# Editing a nanobody against an acyl carrier protein

The target, an acyl carrier protein from Acidobacteriota: MASQSDLVGFNSRDQHFESYDECVNMSEQRGPVDLSARVIQVIAHTQRIPAEQVQLDSTFEELKIDSLDGINIIFALENEFGINIPDEGVQNLRSVRQTVEGVKKLVEEKQAVPPGVA

The starting binder, a 124-residue nanobody: QVQLQESGGGLVQAGGSLRLSCTVSGRSSNLYAMGWFRQAAGKGREFVAAMYARDGSTYHTDSVKGRFTISKDSAKNTMYLQMNSLKPEDTAVYYCAHIEEPPGGYGLVGKVNWGQGTQVTVSS

Predicted structure:
Amino acid sequence: MASQSDLVGFNSRDQHFESYDECVNMSEQRGPVDLSARVIQVIAHTQRIPAEQVQLDSTFEELKIDSLDGINIIFALENEFGINIPDEGVQNLRSVRQTVEGVKKLVEEKQAVPPGVA
Amino acid sequence: QVQLQESGGGLVQAGGSLRLSCTVSGRSSNLYAMGWFRQAAGKGREFVAAMYARDGSTYHTDSVKGRFTISKDSAKNTMYLQMNSLKPEDTAVYYCAHIEEPPGGYGLVGKVNWGQGTQVTVSS
Repeated sequence: MASQSDLVGFNSRDQHFESYDECVNMSEQRGPVDLSARVIQVIAHTQRIPAEQVQLDSTFEELKIDSLDGINIIFALENEFGINIPDEGVQNLRSVRQTVEGVKKLVEEKQAVPPGVA
Repeated sequence: QVQLQESGGGLVQAGGSLRLSCTVSGRSSNLYAMGWFRQAAGKGREFVAAMYARDGSTYHTDSVKGRFTISKDSAKNTMYLQMNSLKPEDTAVYYCAHIEEPPGGYGLVGKVNWGQGTQVTVSS
């Protein structure tokens, strides 16, 4: 993971100089203080655009996000947050704010609901 | 409504090949793209490859580039995923997706019609 000889970084967005412990601990922060920022980062990374261009009030039309991009973003969000985003919810999303709100609700529901509830 | 029938899955040894087929029936005048997604046991569903309807351009996720090729036969309404040099990590249920334009041409995702999935198992 962290040795220079074992880490092959051909992604130019990732810097090679990193600290092990600092990269691992971001998910332990209390509450969703970074949830909006994490959603924005997933969208920006998937679209290969700067994160500052992705604002909470942005619509997907404004960002030129098409339906394939949208599916990819939804699955990236599912993987990032360990959630399942229902198809019906996906078809109603038109903005970054709606996406953040949907992800936040699903994350909170996952933490509150025992496994095995459909 | 659009219906999708997948076929071609099965058990194959590492290094082997499979070709998945997805036959489209029913009428759609608003197709945006068709694609393949997969879901390994206990994992989320992930993108594999897609083809845009407008110009036939294709995208493949990095882990399958050079090994998998998406193609179509419009006369048969069938999309294919040729999978070569298969690895145990490719083991998953593979889903065909028919992705419609959003209503009015805007929005995150139009309707997605999913196939039932076909199992691909790659043994070592």

The nanobody's framework and CDR loops meet a helical patch of the target that includes Ser67, Leu68, Ile71 and Phe75, with Asp66 and Leu93 in neighboring loops. Numbering is sequential along each chain, not an antibody scheme.

All structures and outcomes here are computed predictions, untested by experiment. Each candidate is compared with its parent, the best design so far.

## Tyr32→Glu

In CDR1, Tyr32 hydrogen-bonds to the target's Asp66 and touches Ser67. Does glutamate leave the target bound more firmly?

Yes, the prediction is firmer, and this candidate becomes the parent. Glu32 hydrogen-bonds to the target's Ser67 and to the backbone of Ser67 and Leu68, while the binder's Glu100 gains a backbone bond to Ser67. Exposed backbone amides suit a carboxylate, which probably outweighs repulsion from Asp66.

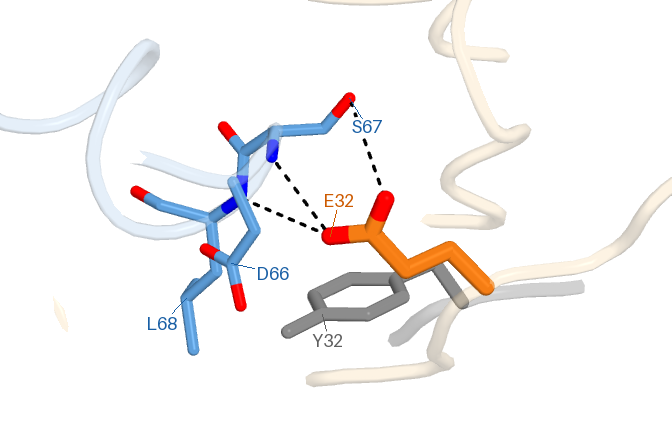
Tyr32→Glu beside Asp66, Ser67 and Leu68, with the old side chain gray, the new one orange and target residues blue. These views use one predicted model apiece and draw its polar contacts as dashes; a bond that most other predictions lack is treated as absent in the text.

## Tyr52→Trp

Tyr52, in CDR2, hydrogen-bonds to the target's Asp66 and rests against Leu68. Is the tryptophan candidate a tighter or looser binder?

Looser, as predicted, so the parent stays. No reliable pose emerges, leaving the cause uncertain, though tryptophan is bulkier and lacks the hydroxyl.

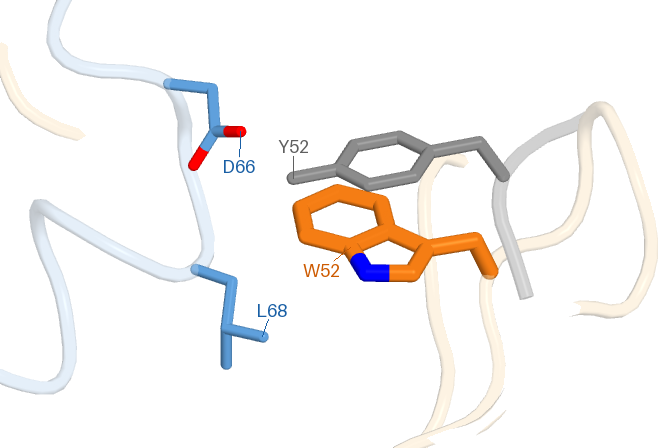
Tyr52→Trp with the target's Asp66 and Leu68.

## Gly104→Tyr

Gly104, in CDR3, has no lasting contact with the target. Does tyrosine tighten or loosen binding?

It tightens predicted binding, and the edit is kept. Tyr104 makes no lasting contact either, so the contacts do not explain the gain.

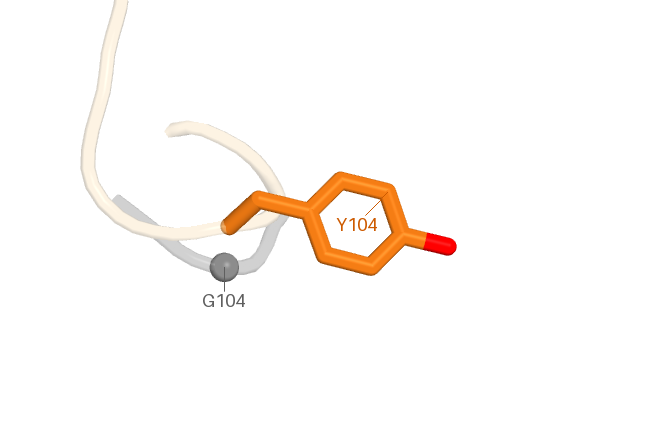
Gly104→Tyr, with the old binder overlaid on the new pose and no target residue near enough to draw.

## Glu100→Leu

Glu100, in CDR3, bonds to the target's Ser67 through its backbone. Weaker or stronger with leucine?

Weaker, by prediction, so glutamate stays. The backbone bond survives, the binder's Leu108 gains contact with the target's Ile65, and the binder's Tyr106 leaves the target's Arg94. The cost may be indirect, through loop shape.

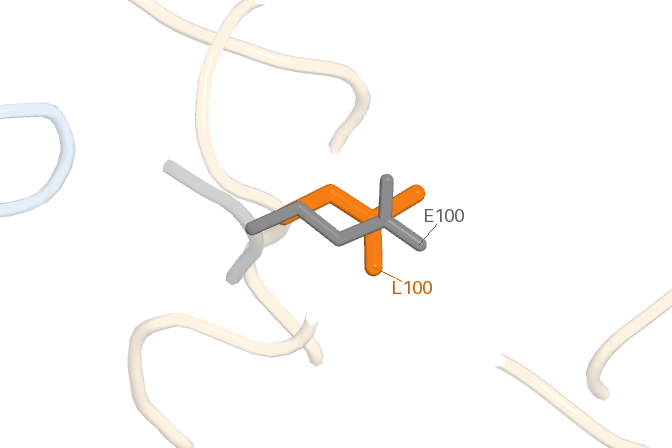
Glu100→Leu, with no target residue near enough to draw.

## Tyr59→Lys

Tyr59, in CDR2, only grazes the target's Ser5 and Asp6. Would lysine hold the target more firmly?

No, about as firmly in the prediction, and the parent stands. Lys59 forms a salt bridge with the target's Asp69, but the cost of shedding water may cancel its benefit.

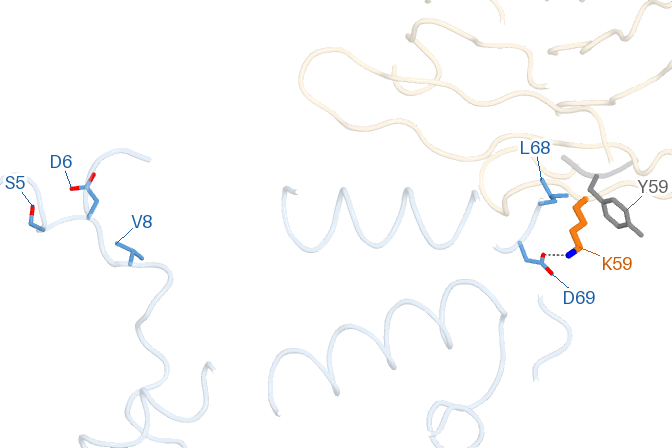
Tyr59→Lys near the target's Ser5, Asp6, Leu68 and Asp69.

## Gly110→Ser

The backbone of Gly110, in CDR3, hydrogen-bonds to the target's Ser67. Relative to the parent, does serine bind tighter or looser?

Looser, as computed, and the edit is dropped. Ser110 adds a bond to Ser67, and the loop gains others to the target's Gln91 and Arg94. However, the binder's Glu32 and Glu100 lose their bonds to Leu68 and Ser67 respectively. A side chain here may disturb that network.

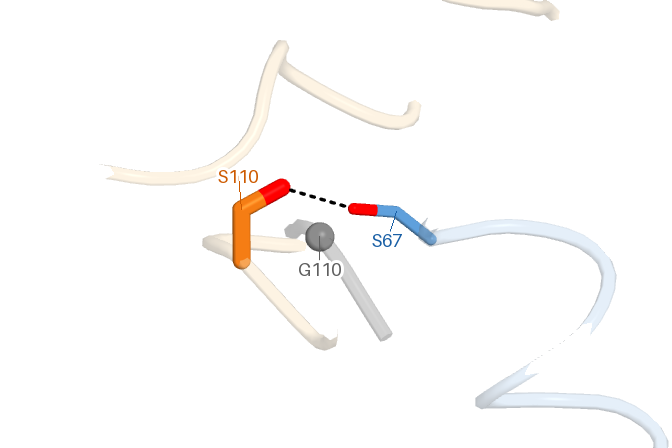
Gly110→Ser beside the target's Ser67.

## Tyr59→Leu

The parent still has Tyr59, brushing the target's Ser5 and Asp6. With leucine, is binding tightened or loosened?

Seemingly neither, in the prediction, so tyrosine remains. Leu59 merely skims the target's Leu68. Three different side chains fare alike, suggesting this position contributes little.

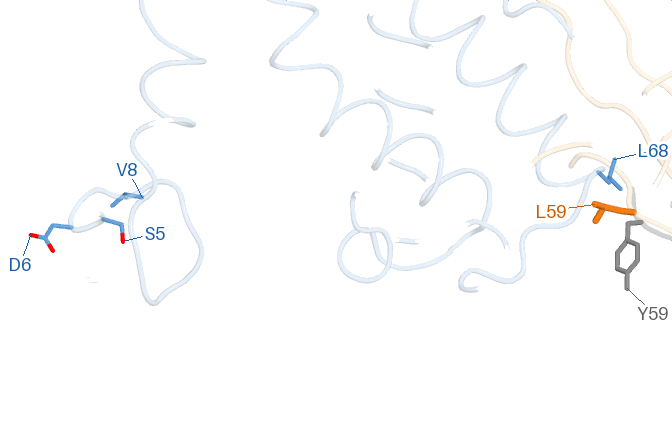
Tyr59→Leu near the target's Ser5, Asp6 and Leu68.

## Leu108→Val

Leu108, in CDR3, nestles against the target's Phe60, Gly70, Ile74 and Leu93, and pairs with Leu93 backbone to backbone. Weaker or stronger with valine?

Stronger, by prediction, making this the new parent. Val108 touches less of the target but keeps the Phe60 contact and Leu93 bond, adding a backbone bond with Ser67. The binder's Gly105 now bonds to the target's Arg94. The shorter side chain may let the loop settle closer.

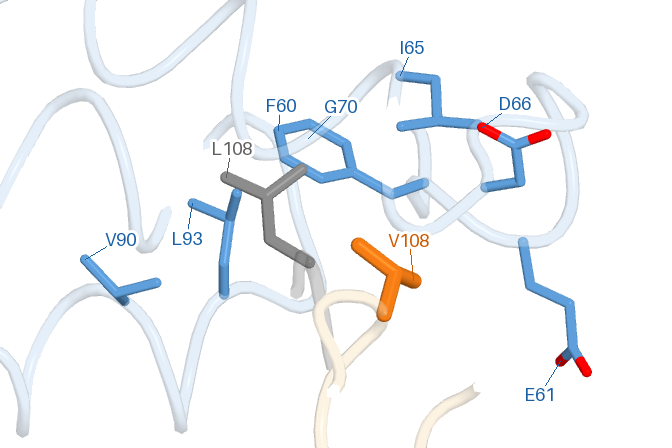
Leu108→Val among target residues including Phe60, Gly70 and Leu93.

## Val108→Asp

Val108 touches the target's Phe60 and bonds to the backbone of Ser67 and Leu93. Does aspartate give a firmer hold?

No, the predicted hold is far weaker, and valine stays. Asp108 forms a salt bridge with the target's Arg94, while the binder's Val109 takes over the Phe60 and Leu93 contacts. The charge probably cannot occupy this hydrophobic spot, forcing the loop to rearrange.

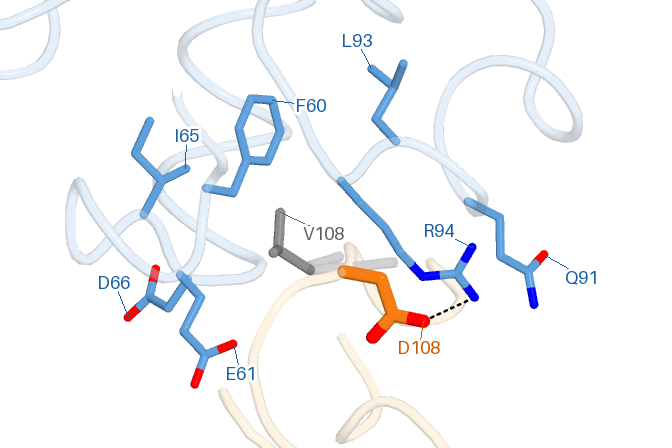
Val108→Asp near the target's Phe60, Leu93 and Arg94.

## Val109→Thr

Val109, in CDR3, sits against the target's Gly70, Ile71 and Val90. Is the threonine candidate tighter or looser than the parent?

Much looser, as modelled, so it is set aside. The pose moves, and Thr109 retains only the Val90 contact. Threonine is nearly valine's shape, so the likely problem is a hydroxyl in nonpolar surroundings.

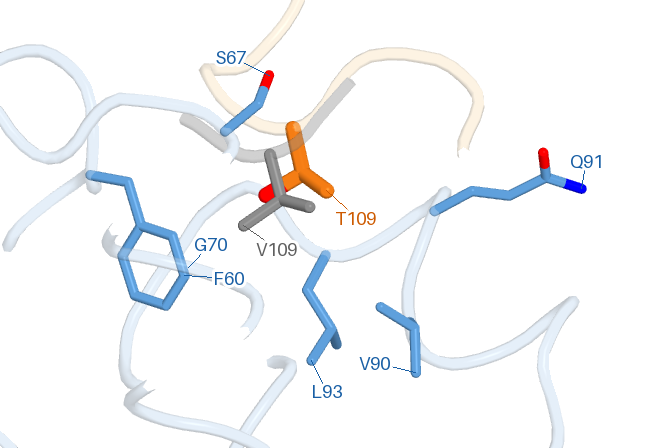
Val109→Thr near the target's Gly70 and Val90, with the old binder overlaid on the new pose.

## Gly110→Asn

Gly110 still offers its backbone to the target's Ser67. Does asparagine tighten or loosen binding?

It loosens predicted binding, and glycine stays. Asn110 keeps the bond, but the binder's Glu100 loses its own to Ser67, and Val108 leaves the target's Phe60. Again, a side chain seems to unsettle the loop.

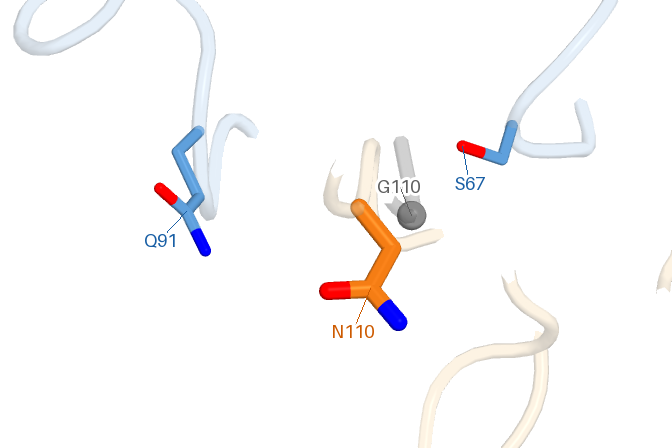
Gly110→Asn with the target's Ser67 and Gln91.

## Gly107→Ser

Gly107, in CDR3, pairs backbone to backbone with the target's Gln91. Weaker or stronger with serine?

Weaker, as computed, so the parent stands. Ser107 loses that pairing, instead bonding to the backbone of the target's Val90 and Leu93 and touching Gln91 and Asn92. Glycine may permit a backbone shape that serine resists.

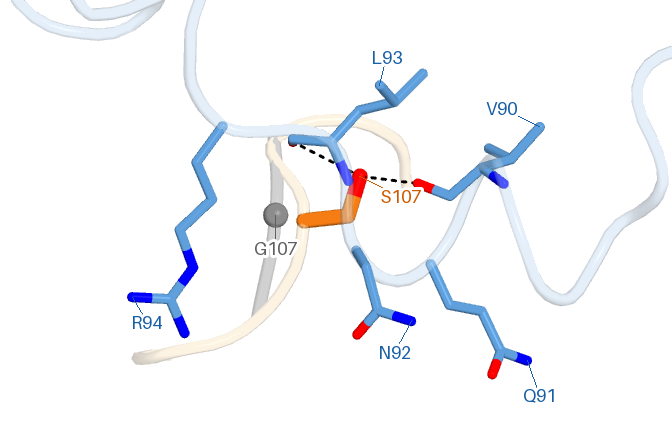
Gly107→Ser beside the target's Val90, Gln91, Asn92 and Leu93.

## Glu32→Phe

Glu32 lies near the target's negative Asp66 and bonds to the backbone of Ser67 and Leu68. Does phenylalanine bind more firmly?

No, less firmly by prediction, and glutamate stays. Phe32 still touches Asp66 and Ser67 but cannot make those bonds, and the binder's Ile99, Glu100 and Val108 lose contacts with Ser67. As the starting tyrosine also suggests, the backbone bonds seem worth the repulsion.

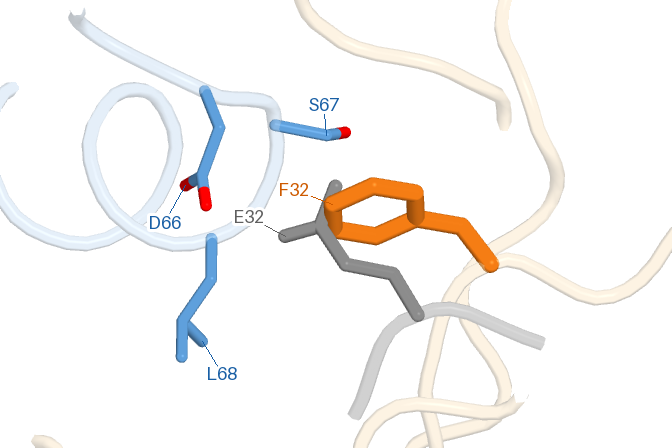
Glu32→Phe beside the target's Asp66, Ser67 and Leu68.

## Tyr52→Asn

Tyr52 bonds to the target's Asp66 and lays its ring against Leu68. Is the asparagine candidate tighter or looser?

Far looser, in the prediction, so tyrosine is retained. Asn52 makes no lasting contact, and the binder's Glu32 loses its bond to Leu68. With tryptophan also faring worse, the site probably favors tyrosine's particular reach and hydroxyl.

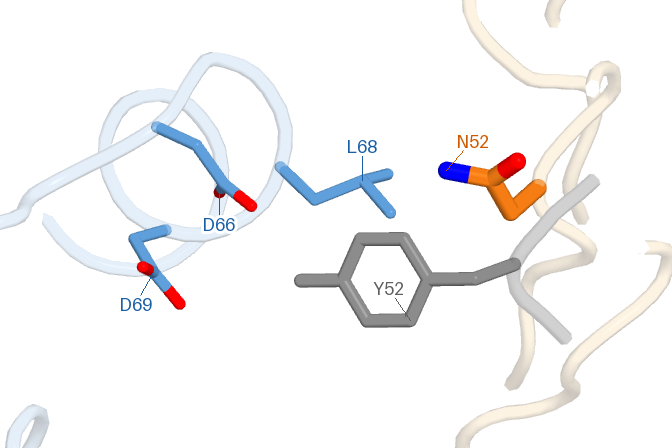
Tyr52→Asn near the target's Asp66, Leu68 and Asp69.

## Gly110→Arg

Gly110 remains bonded to the target's Ser67. With arginine, is binding tightened or loosened?

Loosened, by the look of the prediction, and the parent stays. Arg110 gives up that bond and leans on the target's Gln91. As with serine and asparagine, the binder's Glu100 loses its Ser67 bond, suggesting the loop fits best without a side chain here.

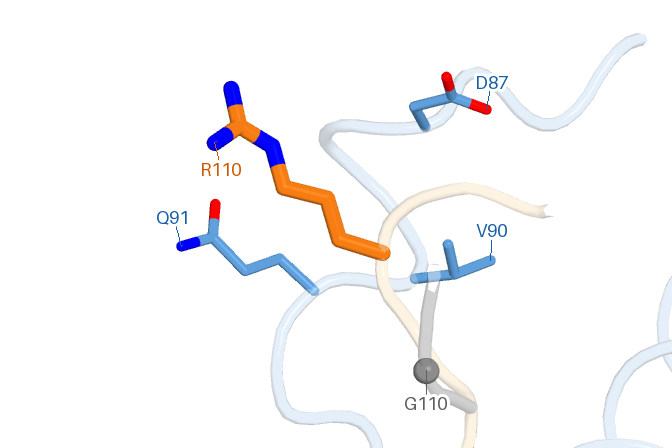
Gly110→Arg near the target's Asp87, Val90 and Gln91, with the old binder overlaid on the new pose.

## Tyr106→Trp

Tyr106, in CDR3, lightly brushes the target's Gln91 and Arg94. Weaker or stronger with tryptophan?

Neither, as predicted, so the edit is not kept. Trp106 rests against Gln91, but this peripheral contact apparently adds little.

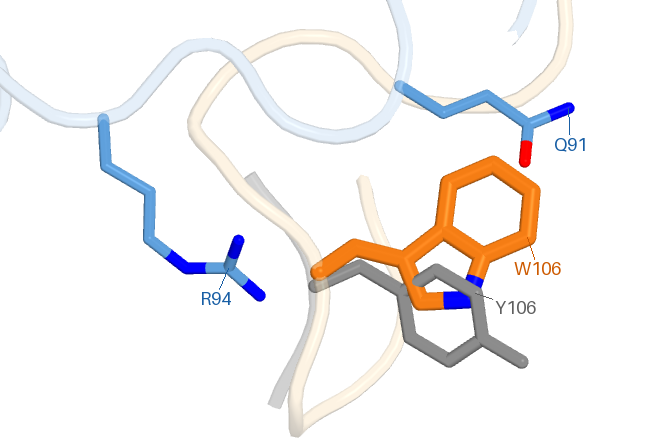
Tyr106→Trp beside the target's Gln91 and Arg94.

## What this target wants from a binder

The best design carries Tyr32→Glu + Gly104→Tyr + Leu108→Val: QVQLQESGGGLVQAGGSLRLSCTVSGRSSNLEAMGWFRQAAGKGREFVAAMYARDGSTYHTDSVKGRFTISKDSAKNTMYLQMNSLKPEDTAVYYCAHIEEPPYGYGVVGKVNWGQGTQVTVSS

It is predicted to bind far better than the start, with moderate confidence in the modelled interface.

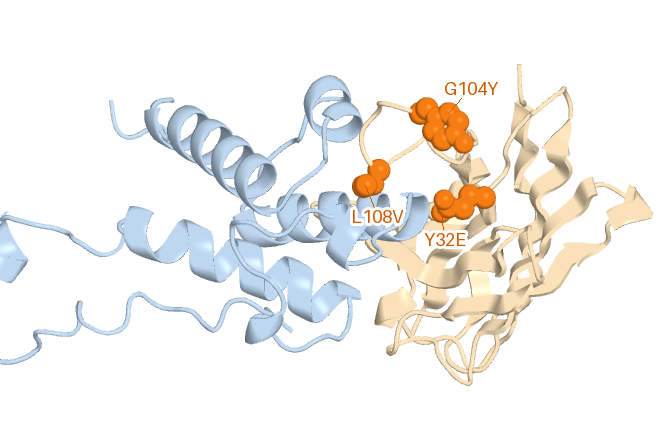
The final complex, with the target pale blue, the binder pale orange and the changed side chains as orange spheres.

The predictions favor glutamate at binder position 32, bonding to the backbone of the target's Ser67 and Leu68, and tyrosine at 52, spanning Asp66 and Leu68. In CDR3, they favor compact hydrophobic valines at 108 and 109, against the target's Phe60, Ile71 and Val90, flanked by glycines at 107 and 110. Glu100 and Tyr104 are also preferred, for less clear reasons.

The binder's Phe37, Phe47, Ile99, Val112 and Trp114 cover the target's Leu68, Ile71 and Phe75, though none was varied. Positions 59 and 106 tolerate the replacements tried.

The predictions argue against charge at 108, polarity at 109, an aromatic ring at 32, and replacing Tyr52 or the flanking glycines. A new salt bridge or hydrogen bond does not ensure better predicted binding, especially if it displaces existing contacts.